# Antibody Fv variants against a Clostridiaceae acetyltransferase

The surface covered by this antibody Fv lay along a helix near the C-terminus of the target, a predicted acetyltransferase from Clostridiaceae, and extended onto neighbouring strands and loops.

Target sequence: MLRLLKPDETMMEEILRYNDAWKERGLNLVPHAAKLGSLSFGDWLKNTRDLETVAEEPFVTQEVWFLFSGDTIVGACTLRHSLNAYLLAVGGQIGYGVHPEERKNGYATYMLEKTLRYAKLKGLKKILVTCTVGNTASEKTIEKCGGIFENIMEDGENRVARYWFHLQ

Starting Fv: VH: QITLKESGPTLVKPTQTLTLTCTFSGFPFDNEFIIMSWIRQPPGKALEWLASIIAGGSEKNNPSLKSRLTVTKDTSKNQVVLTMTNMDPVDTATYYCARLNLEGDDDGGFHVWGQGTLVTVSS VL: DIQMTQSPSSLSTSVGDRVTITCRASQGISNQLAWYQQKPGKAPKLLIYAASKLNSGVASRFSGSGSGTDFTFTISSLQPEDVATYFCQQEYDFPYTFGQGTKLEIK

Predicted complex (target, then binder):
């Protein structure tokens, strides 16, 4: 049974384990909002909760969820409630990532679909989602969920494909 | 086990304000993918969605009735409350509380309904 | 608003027969459609969600199919306990809307 849950104090061991799974494989955790970095769990959790309602420029408010299959985290996703200049160009509003060992189980599609339905409930009318050019798995996920390709932007040496979802 | 129960007056006079309470149990209303809703059915007629509310307090109202509807929640009492102003005989219907879940394996559809309460609007 | 049009409005048939009810949306709703059964004096009961997923505890003779604008609900072999009104509902966009219902009877 899949559940998309916001982080709380009871999830410390699972969230740390999830972060370690990416680090141990030399991977940078996606979405960045789910990464603890050098923060303690308590500090990360407080910052994450605070950012749901208050953000200092250039940041925007956002929400973070973890995808649970039973008691195990299999992915994470975010929704940013608005777009600053960076997010509009290359960052996007919805980020998601799947546990490195849980590939091709439909979790990315699940997270994107649920986050889009939630964004619609929040009153957001359109959503930008981006992916690195050549990330075929992410491109297919975005298109399957109804994303409409707009263009490609340069972000340093990287190329970013930009897609819009019209929620109305 | 999830349960929903509607409570409130069963007879209302024209122009009065209707207040209905949905008391729920078996789940915490703290997940933004849970949508608590009010749906009505006039005798012999189609169901009509009235309003919905999520844990964060965002509400959506049927635009044909928007100025008359308010939905609030009290999570400490496990309650969702519908207020509907200026009642008219055409508003006579069975009023249901229903739960929609947008996450998990049972994502979509109103899986849980209250038994409903008939509200008659008559002078 | 997204209008949901059901056909037929009523149907009378025999035990063991195959029953088909259709629902058409006035615009694309992906697979965000549910089917309900309602017996007199009772709350609706969810049978099918996401156009084709059978709700837990619902008999396998019930099924749903379709996507976009055209949806079909089927009872493969009608049973006496299936006498009820059946209706579809979209949850793609607010306001959520319901079909007018199909009254199913046994002749």
């Amino acid at each position: 049974m899949l559940r998309l849950l916001k982080p709380d104090e009871t999830m410390m061991e699972e969230i740390l384990r999830y972060n370690d799974a990416w680090k141990e494989r030399g991977l940078n955790l996606v979405p960045h909002a789910a990464k603890l970095g050098s923060l303690s769990f308590g500090d990360w959790l407080k910052n994450t909760r605070d950012l749901e309602t208050v953000a200092e420029e250039p940041f925007v408010t956002q929400e973070v969820w973890f995808l649970f299959s039973g008691d195990t985290i299999v992915g994470a996703c975010t929704l940013r409630h608005s777009l600053n200049a960076y997010l509009l160009a290359v960052g996007g509003q919805i980020g998601y990532g799947v546990h490195p060992e849980e590939r091709k189980n439909g979790y990315a599609t699940y997270m994107l679909e649920k986050t889009l339905r939630y964004a619609k409930l929040k009153g957001l009318k359109k959503i930008l989602v981006t992916c690195t050019v050549g990330n075929t798995a992410s491109e297919k996920t975005i298109e399957k969920c109804g994303g409409i390709f707009e263009n490609i932007m340069e972000d340093g040496e990287n190329r970013v494909a930009r897609y819009w979802f019209h929620l109305q | 086990q999830i349960t929903l129960k509607e409570s409130g007056p069963t007879l209302v006079k024209p122009t009065q304000t209707l207040t209905l309470t949905c008391t729920f149990s078996g789940f915490p209303f703290d997940n933004e993918f849970i949508i608590m809703s009010w749906i009505r059915q006039p005798p012999g007629k189609a169901l009509e969605w009235l309003a919905s509310i999520i844990a964060g307090g965002s509400e959506k109202n049927n635009p044909s009735l928007k100025s008359r509807l308010t939905v609030t929640k009290d999570t400490s009492k496990n309650q969702v409350v519908l207020t509907m102003t200026n009642m008219d005989p055409v508003d006579t219907a069975t009023y249901y509380c229903a739960r929609l879940n947008l996450e998990g394996d049972d994502d979509g559809g109103f899986h849980v309904w209250g038994q409903g309460t008939l509200v008659t609007v008559s002078s | 608003d997204i209008q949901m049009t059901q056909s037929p409005s009523s149907l009378s048939t025999s035990v063991g027969d195959r029953v088909t009810i259709t629902c058409r949306a006035s615009q694309g709703i992906s697979n965000q459609l549910a089917w309900y059964q309602q017996k007199p004096g009772k709350a609706p009961k969810l049978l099918i969600y996401a156009a084709s997923k059978l709700n837990s505890g619902v008999a396998s003779r019930f099924s749903g199919s379709g996507s976009g604008t055209d949806f079909t609900f089927t009872i493969s072999s009608l049973q006496p306990e299936d006498v009820a009104t059946y209706f579809c509902q979209q949850e793609y966009d607010f306001p959520y809307t319901f079909g007018q219902g199909t009254k199913l009877e046994i002749k």

All structures and binding effects came from computer modelling of the interface, not from measurement. Numbering runs sequentially along each chain, and antibody residues are marked heavy or light. Each mutant was compared with the parent sequence, meaning the best design at that point.

## Heavy G104I

The call on heavy G104I was worse predicted binding. This CDR-H3 change replaced a flexible glycine with a branched hydrophobic residue. Neither the starting Fv nor the mutant could be placed reliably on the target, so no contacts explained the result.

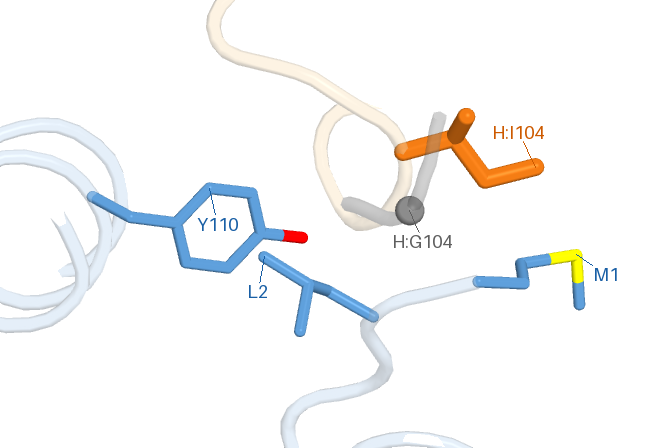
Heavy G104I with target Met1, Leu2 and Tyr110, showing the old residue in gray, the new one in orange and the target's residues in blue. In every panel, a dashed line is a polar contact in that particular model; only those that persist from model to model count as bonds in the text.

## Light Q32Y

Taken alone, light Q32Y was predicted to bind far more tightly than the parent sequence. With glutamine at this CDR-L1 position, the Fv had no dependable placement, whereas in the mutant light Tyr32 rested against Arg117 on the target helix. An aromatic ring offers arginine a broad, flat face, which may have helped anchor the light chain. The change was carried forward.

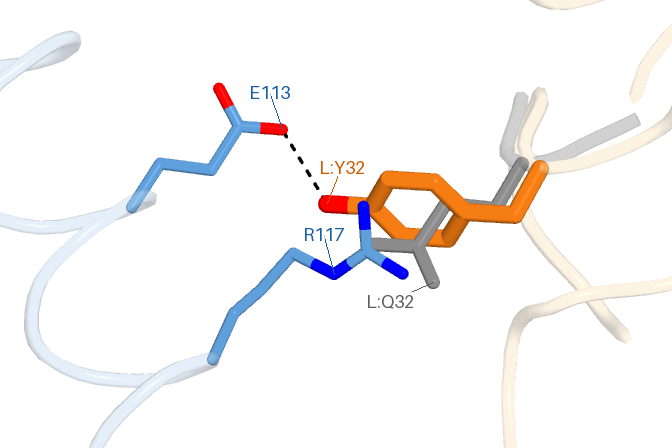
Light Q32Y with target Glu113 and Arg117.

## Heavy E32P

With heavy E32P, the Fv bound far more loosely in the model. In CDR-H1, heavy Glu32 had lain against target Lys6, Trp65 and Tyr118 and hydrogen-bonded to Trp65. Proline cannot form that side-chain bond and restricts the backbone, but the mutant's placement was too uncertain to show whether either mattered.

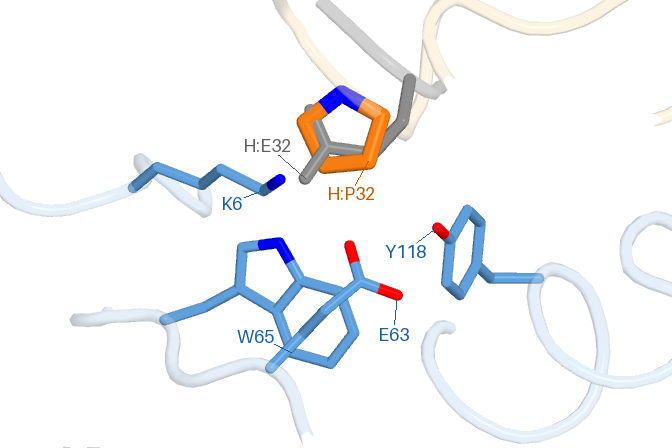
Heavy E32P with target Lys6, Glu63, Trp65 and Tyr118.

## Heavy E103M

The computed interface of heavy E103M rated worse than that of the parent sequence. Heavy Glu103 in CDR-H3 had contacted target Arg3 and Lys114 while hydrogen-bonding to Tyr110 and the Leu4 backbone. Methionine lay against target Arg3 and Leu4 without those bonds, and the backbone bond from light Tyr92 to target Lys120 also disappeared. Hydrophobic contact apparently could not replace the carboxylate's polar interactions.

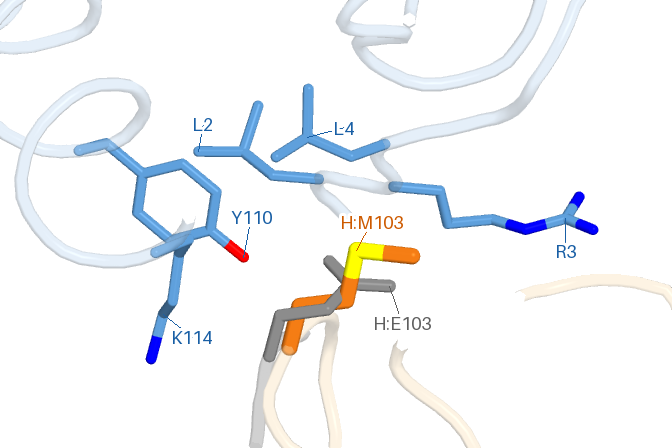
Heavy E103M with target Arg3, Leu4, Tyr110 and Lys114.

## Heavy D105N

For heavy D105N, the predicted verdict was worse. Heavy Asp105 in CDR-H3 had sat against target Met1, while asparagine only grazed Met1 and Leu2. The two side chains are similar in size, so the negative charge may have been useful near the target's N-terminus, although no salt bridge was seen.

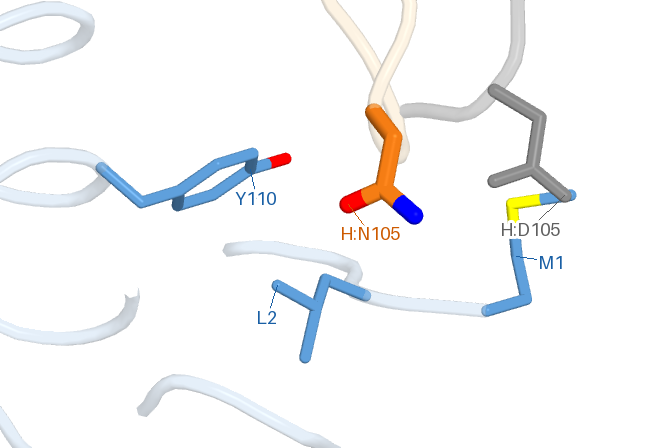
Heavy D105N with target Met1, Leu2 and Tyr110.

## Heavy E103G

On its own, heavy E103G was expected to bind far less tightly than the parent sequence. The glycine backbone hydrogen-bonded to target Leu4 and Tyr110, but glutamate's contacts with Arg3 and Lys114 were gone. New hydrogen bonds between heavy Asp105 and target Leu2 did not compensate, nor did contact between heavy Ile54 and target Tyr118. Together with the methionine mutant, this suggested that an acidic side chain suited this basic patch.

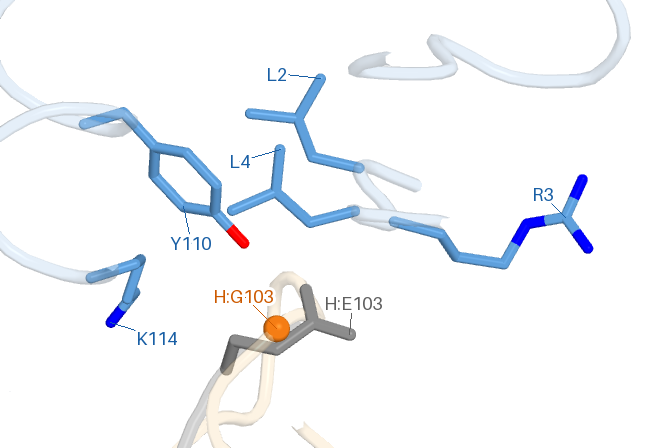
Heavy E103G with target Arg3, Leu4, Tyr110 and Lys114.

## Heavy L102D

As for heavy L102D, modelled binding was much looser. Heavy Leu102 in CDR-H3 had nestled against target Arg117 and Leu121, with its backbone hydrogen-bonded to Lys114. The mutant had no reliable binding geometry. A plausible cause was the cost of burying a short, charged side chain beside the target's leucine.

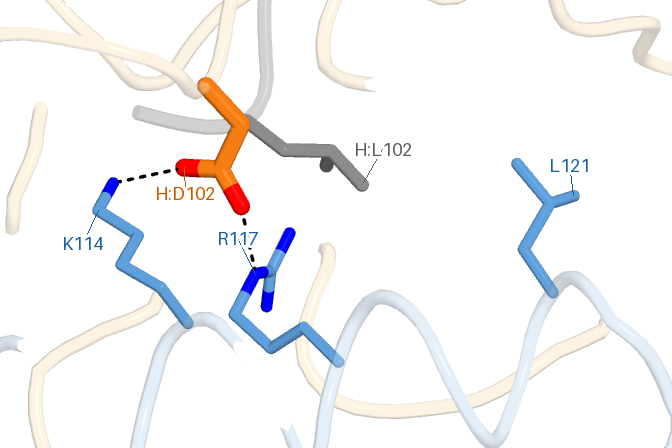
Heavy L102D with target Lys114, Arg117 and Leu121.

## Heavy E32D

The modelled interface of heavy E32D rated about equal to that of the parent sequence, which was retained. The shorter aspartate gave up glutamate's contacts with target Lys6 and Trp65 and sat near the like charge of Glu63, but it stayed against Tyr118 and hydrogen-bonded to it. These effects may have roughly cancelled.

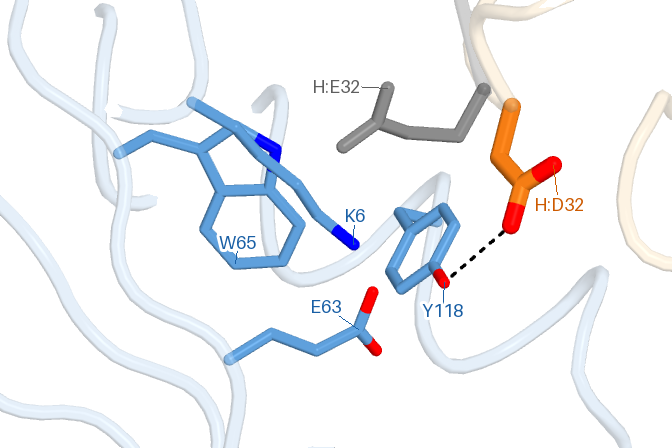
Heavy E32D with target Lys6, Glu63, Trp65 and Tyr118.

## Heavy G104V

The call on heavy G104V was far worse predicted binding. The backbone of heavy Gly104 had hydrogen-bonded to target Tyr110, and with valine the Fv could no longer be positioned with confidence. Since isoleucine had also fared poorly, this part of CDR-H3 probably needed glycine's small size or backbone freedom.

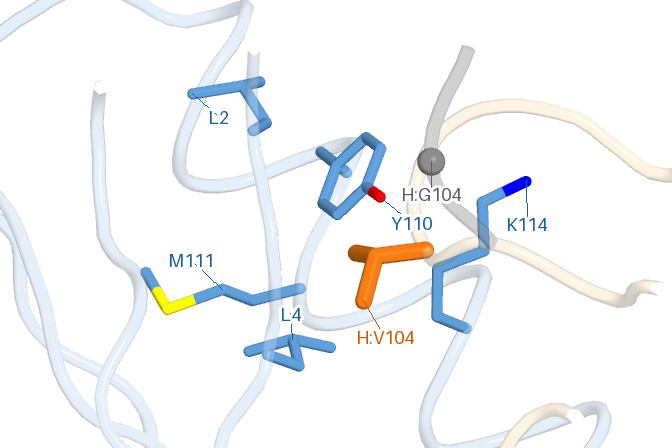
Heavy G104V, laid onto the parent sequence's pose, with target Leu4, Tyr110, Met111 and Lys114.

## Heavy G56D

By itself, heavy G56D was predicted to bind more tightly than the parent sequence. Glycine at this CDR-H2 position had made no lasting contact, whereas aspartate formed a salt bridge with target Lys122 at the end of the helix. Light Glu91 also gained a salt bridge with target Arg117. Better pairing with the helix's positive charges likely helped, and the change was kept.

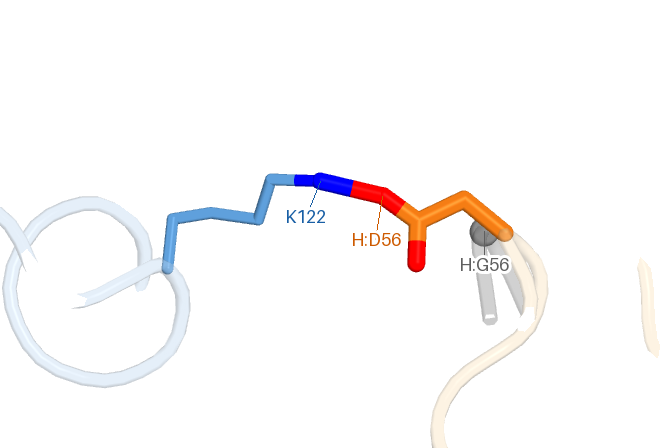
Heavy G56D with target Lys122.

## Heavy I54F

With heavy I54F, the Fv bound more tightly in the model. Heavy Ile54 in CDR-H2 had leaned on target Leu121, and phenylalanine extended that contact to Tyr118 and Lys122. The larger ring probably covered the helix face more fully.

Elsewhere, heavy Asn31 gained a hydrogen bond to the target Leu4 backbone, heavy Glu32 formed a salt bridge with target Lys6, and heavy Leu102 traded target Arg117 for Leu121. Heavy Ile35 lost contact with target Leu121, and the light Glu91 salt bridge disappeared. This mutant became the parent sequence.

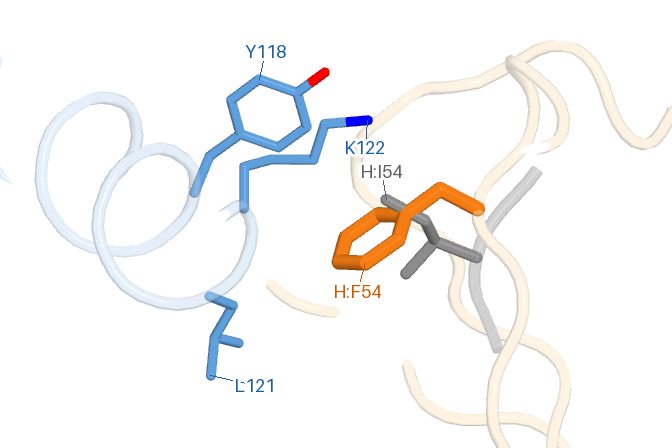
Heavy I54F with target Tyr118, Leu121 and Lys122.

## Heavy F33L

The computed interface of heavy F33L rated below that of the parent sequence. Heavy Phe33 in CDR-H1 had spanned target Leu4, Trp65, Lys114 and Tyr118, and leucine no longer reached Lys114. Heavy Asn31 and Leu102 gained hydrogen bonds, but heavy Glu32 and Glu103 lost theirs to target Trp65 and Leu4, respectively. The ring seemed to fill the space between strands and helix better.

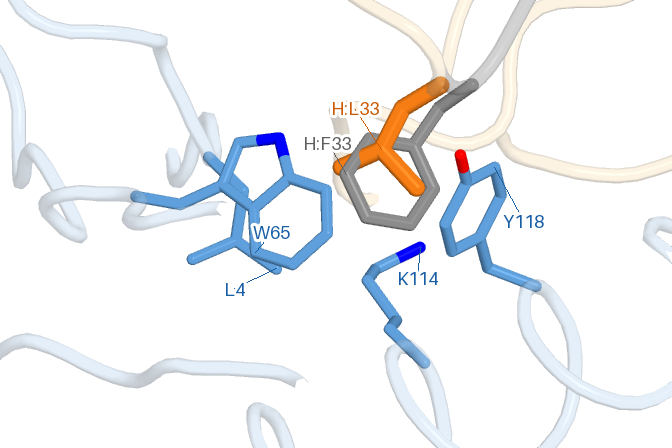
Heavy F33L with target Leu4, Trp65, Lys114 and Tyr118.

## Heavy E32P alongside G56D and I54F

For heavy E32P on this parent sequence, the predicted verdict was better, and the change was kept. Proline stayed against target Trp65 and Tyr118, giving up glutamate's salt bridge with Lys6 and hydrogen bond to Trp65. It also removed a negative charge near target Glu63.

The same change had been strongly unfavorable earlier. Perhaps the two CDR-H2 changes now held the Fv well enough for proline's fit against the aromatic rings to pay off, though the contacts alone did not explain the reversal.

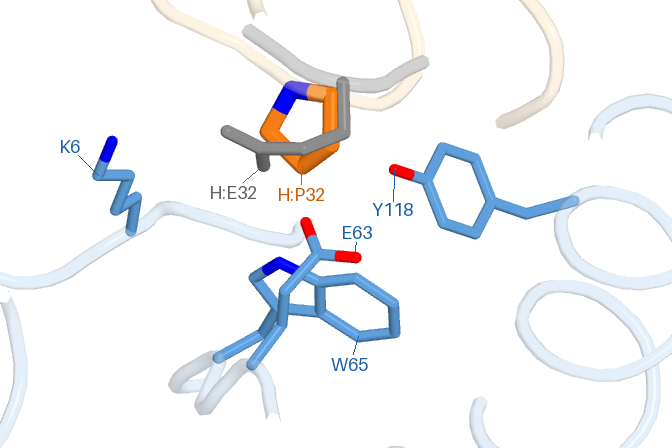
Heavy E32P with target Lys6, Glu63, Trp65 and Tyr118.

## Heavy D30E

Taken alone, heavy D30E was expected to bind about as tightly as the parent sequence, and it was not kept. Heavy Asp30 in CDR-H1 had only brushed target Lys6, and glutamate made similarly faint contact with Lys6 and Arg49. Extra length apparently mattered little at this edge of the interface.

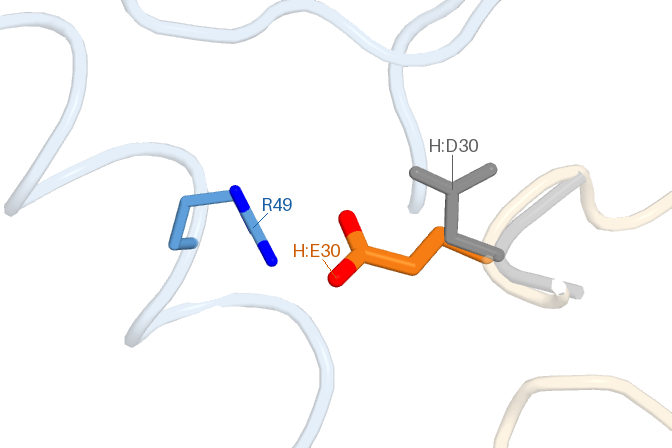
Heavy D30E with target Arg49.

## Heavy F54Y

As for heavy F54Y, modelled binding was looser. Tyrosine kept phenylalanine's contacts with target Tyr118 and Lys122, but exchanged packing against Leu121 for a hydrogen bond to its backbone. Heavy Asn31 also lost its bond to target Leu4. Accommodating the hydroxyl may have shifted the ring from its better hydrophobic fit, and phenylalanine stayed.

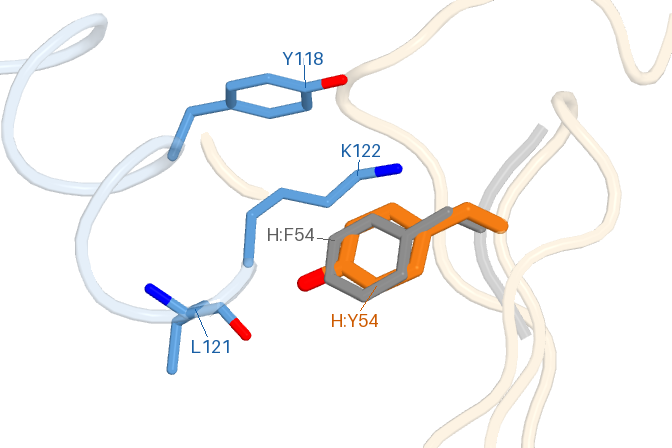
Heavy F54Y with target Tyr118, Leu121 and Lys122.

## Light Q32Y with heavy E32P, I54F and G56D

The best design combined these four changes and was predicted to bind far better than the starting Fv, with a confidently modelled interface.

Final Fv: VH: QITLKESGPTLVKPTQTLTLTCTFSGFPFDNPFIIMSWIRQPPGKALEWLASIFADGSEKNNPSLKSRLTVTKDTSKNQVVLTMTNMDPVDTATYYCARLNLEGDDDGGFHVWGQGTLVTVSS VL: DIQMTQSPSSLSTSVGDRVTITCRASQGISNYLAWYQQKPGKAPKLLIYAASKLNSGVASRFSGSGSGTDFTFTISSLQPEDVATYFCQQEYDFPYTFGQGTKLEIK

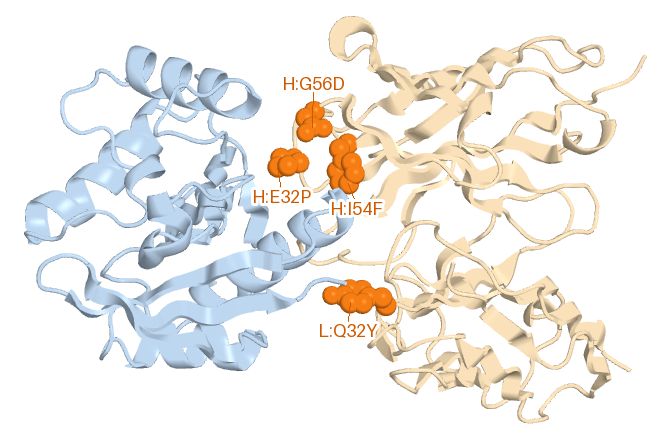
The whole final complex, with the target pale blue, the Fv pale orange and the side chains that differ from the start as orange spheres.

## What the predictions favored

The predictions favored a hydrophobic centre over target Leu4, Trp65, Tyr118 and Leu121, supplied by heavy Phe33, Phe54 and Leu102, with aromatic light Tyr32 against target Arg117. Heavy Pro32 helped only in the background carrying both CDR-H2 changes.

Around that centre, acidic side chains suited the target's basic residues. Heavy Asp56 paired with target Lys122, and heavy Glu103 contacted target Arg3 and Lys114 while bonding to Leu4 and Tyr110. Heavy Asp107 and light Asp93 formed salt bridges with target Lys114 and Lys120, respectively, though neither was varied.

In the heavy chain, the predictions argued against a negative charge at 102, removing the acid at 103 or 105, a branched residue in place of Gly104, shrinking Phe33 to leucine, and adding a hydroxyl to Phe54.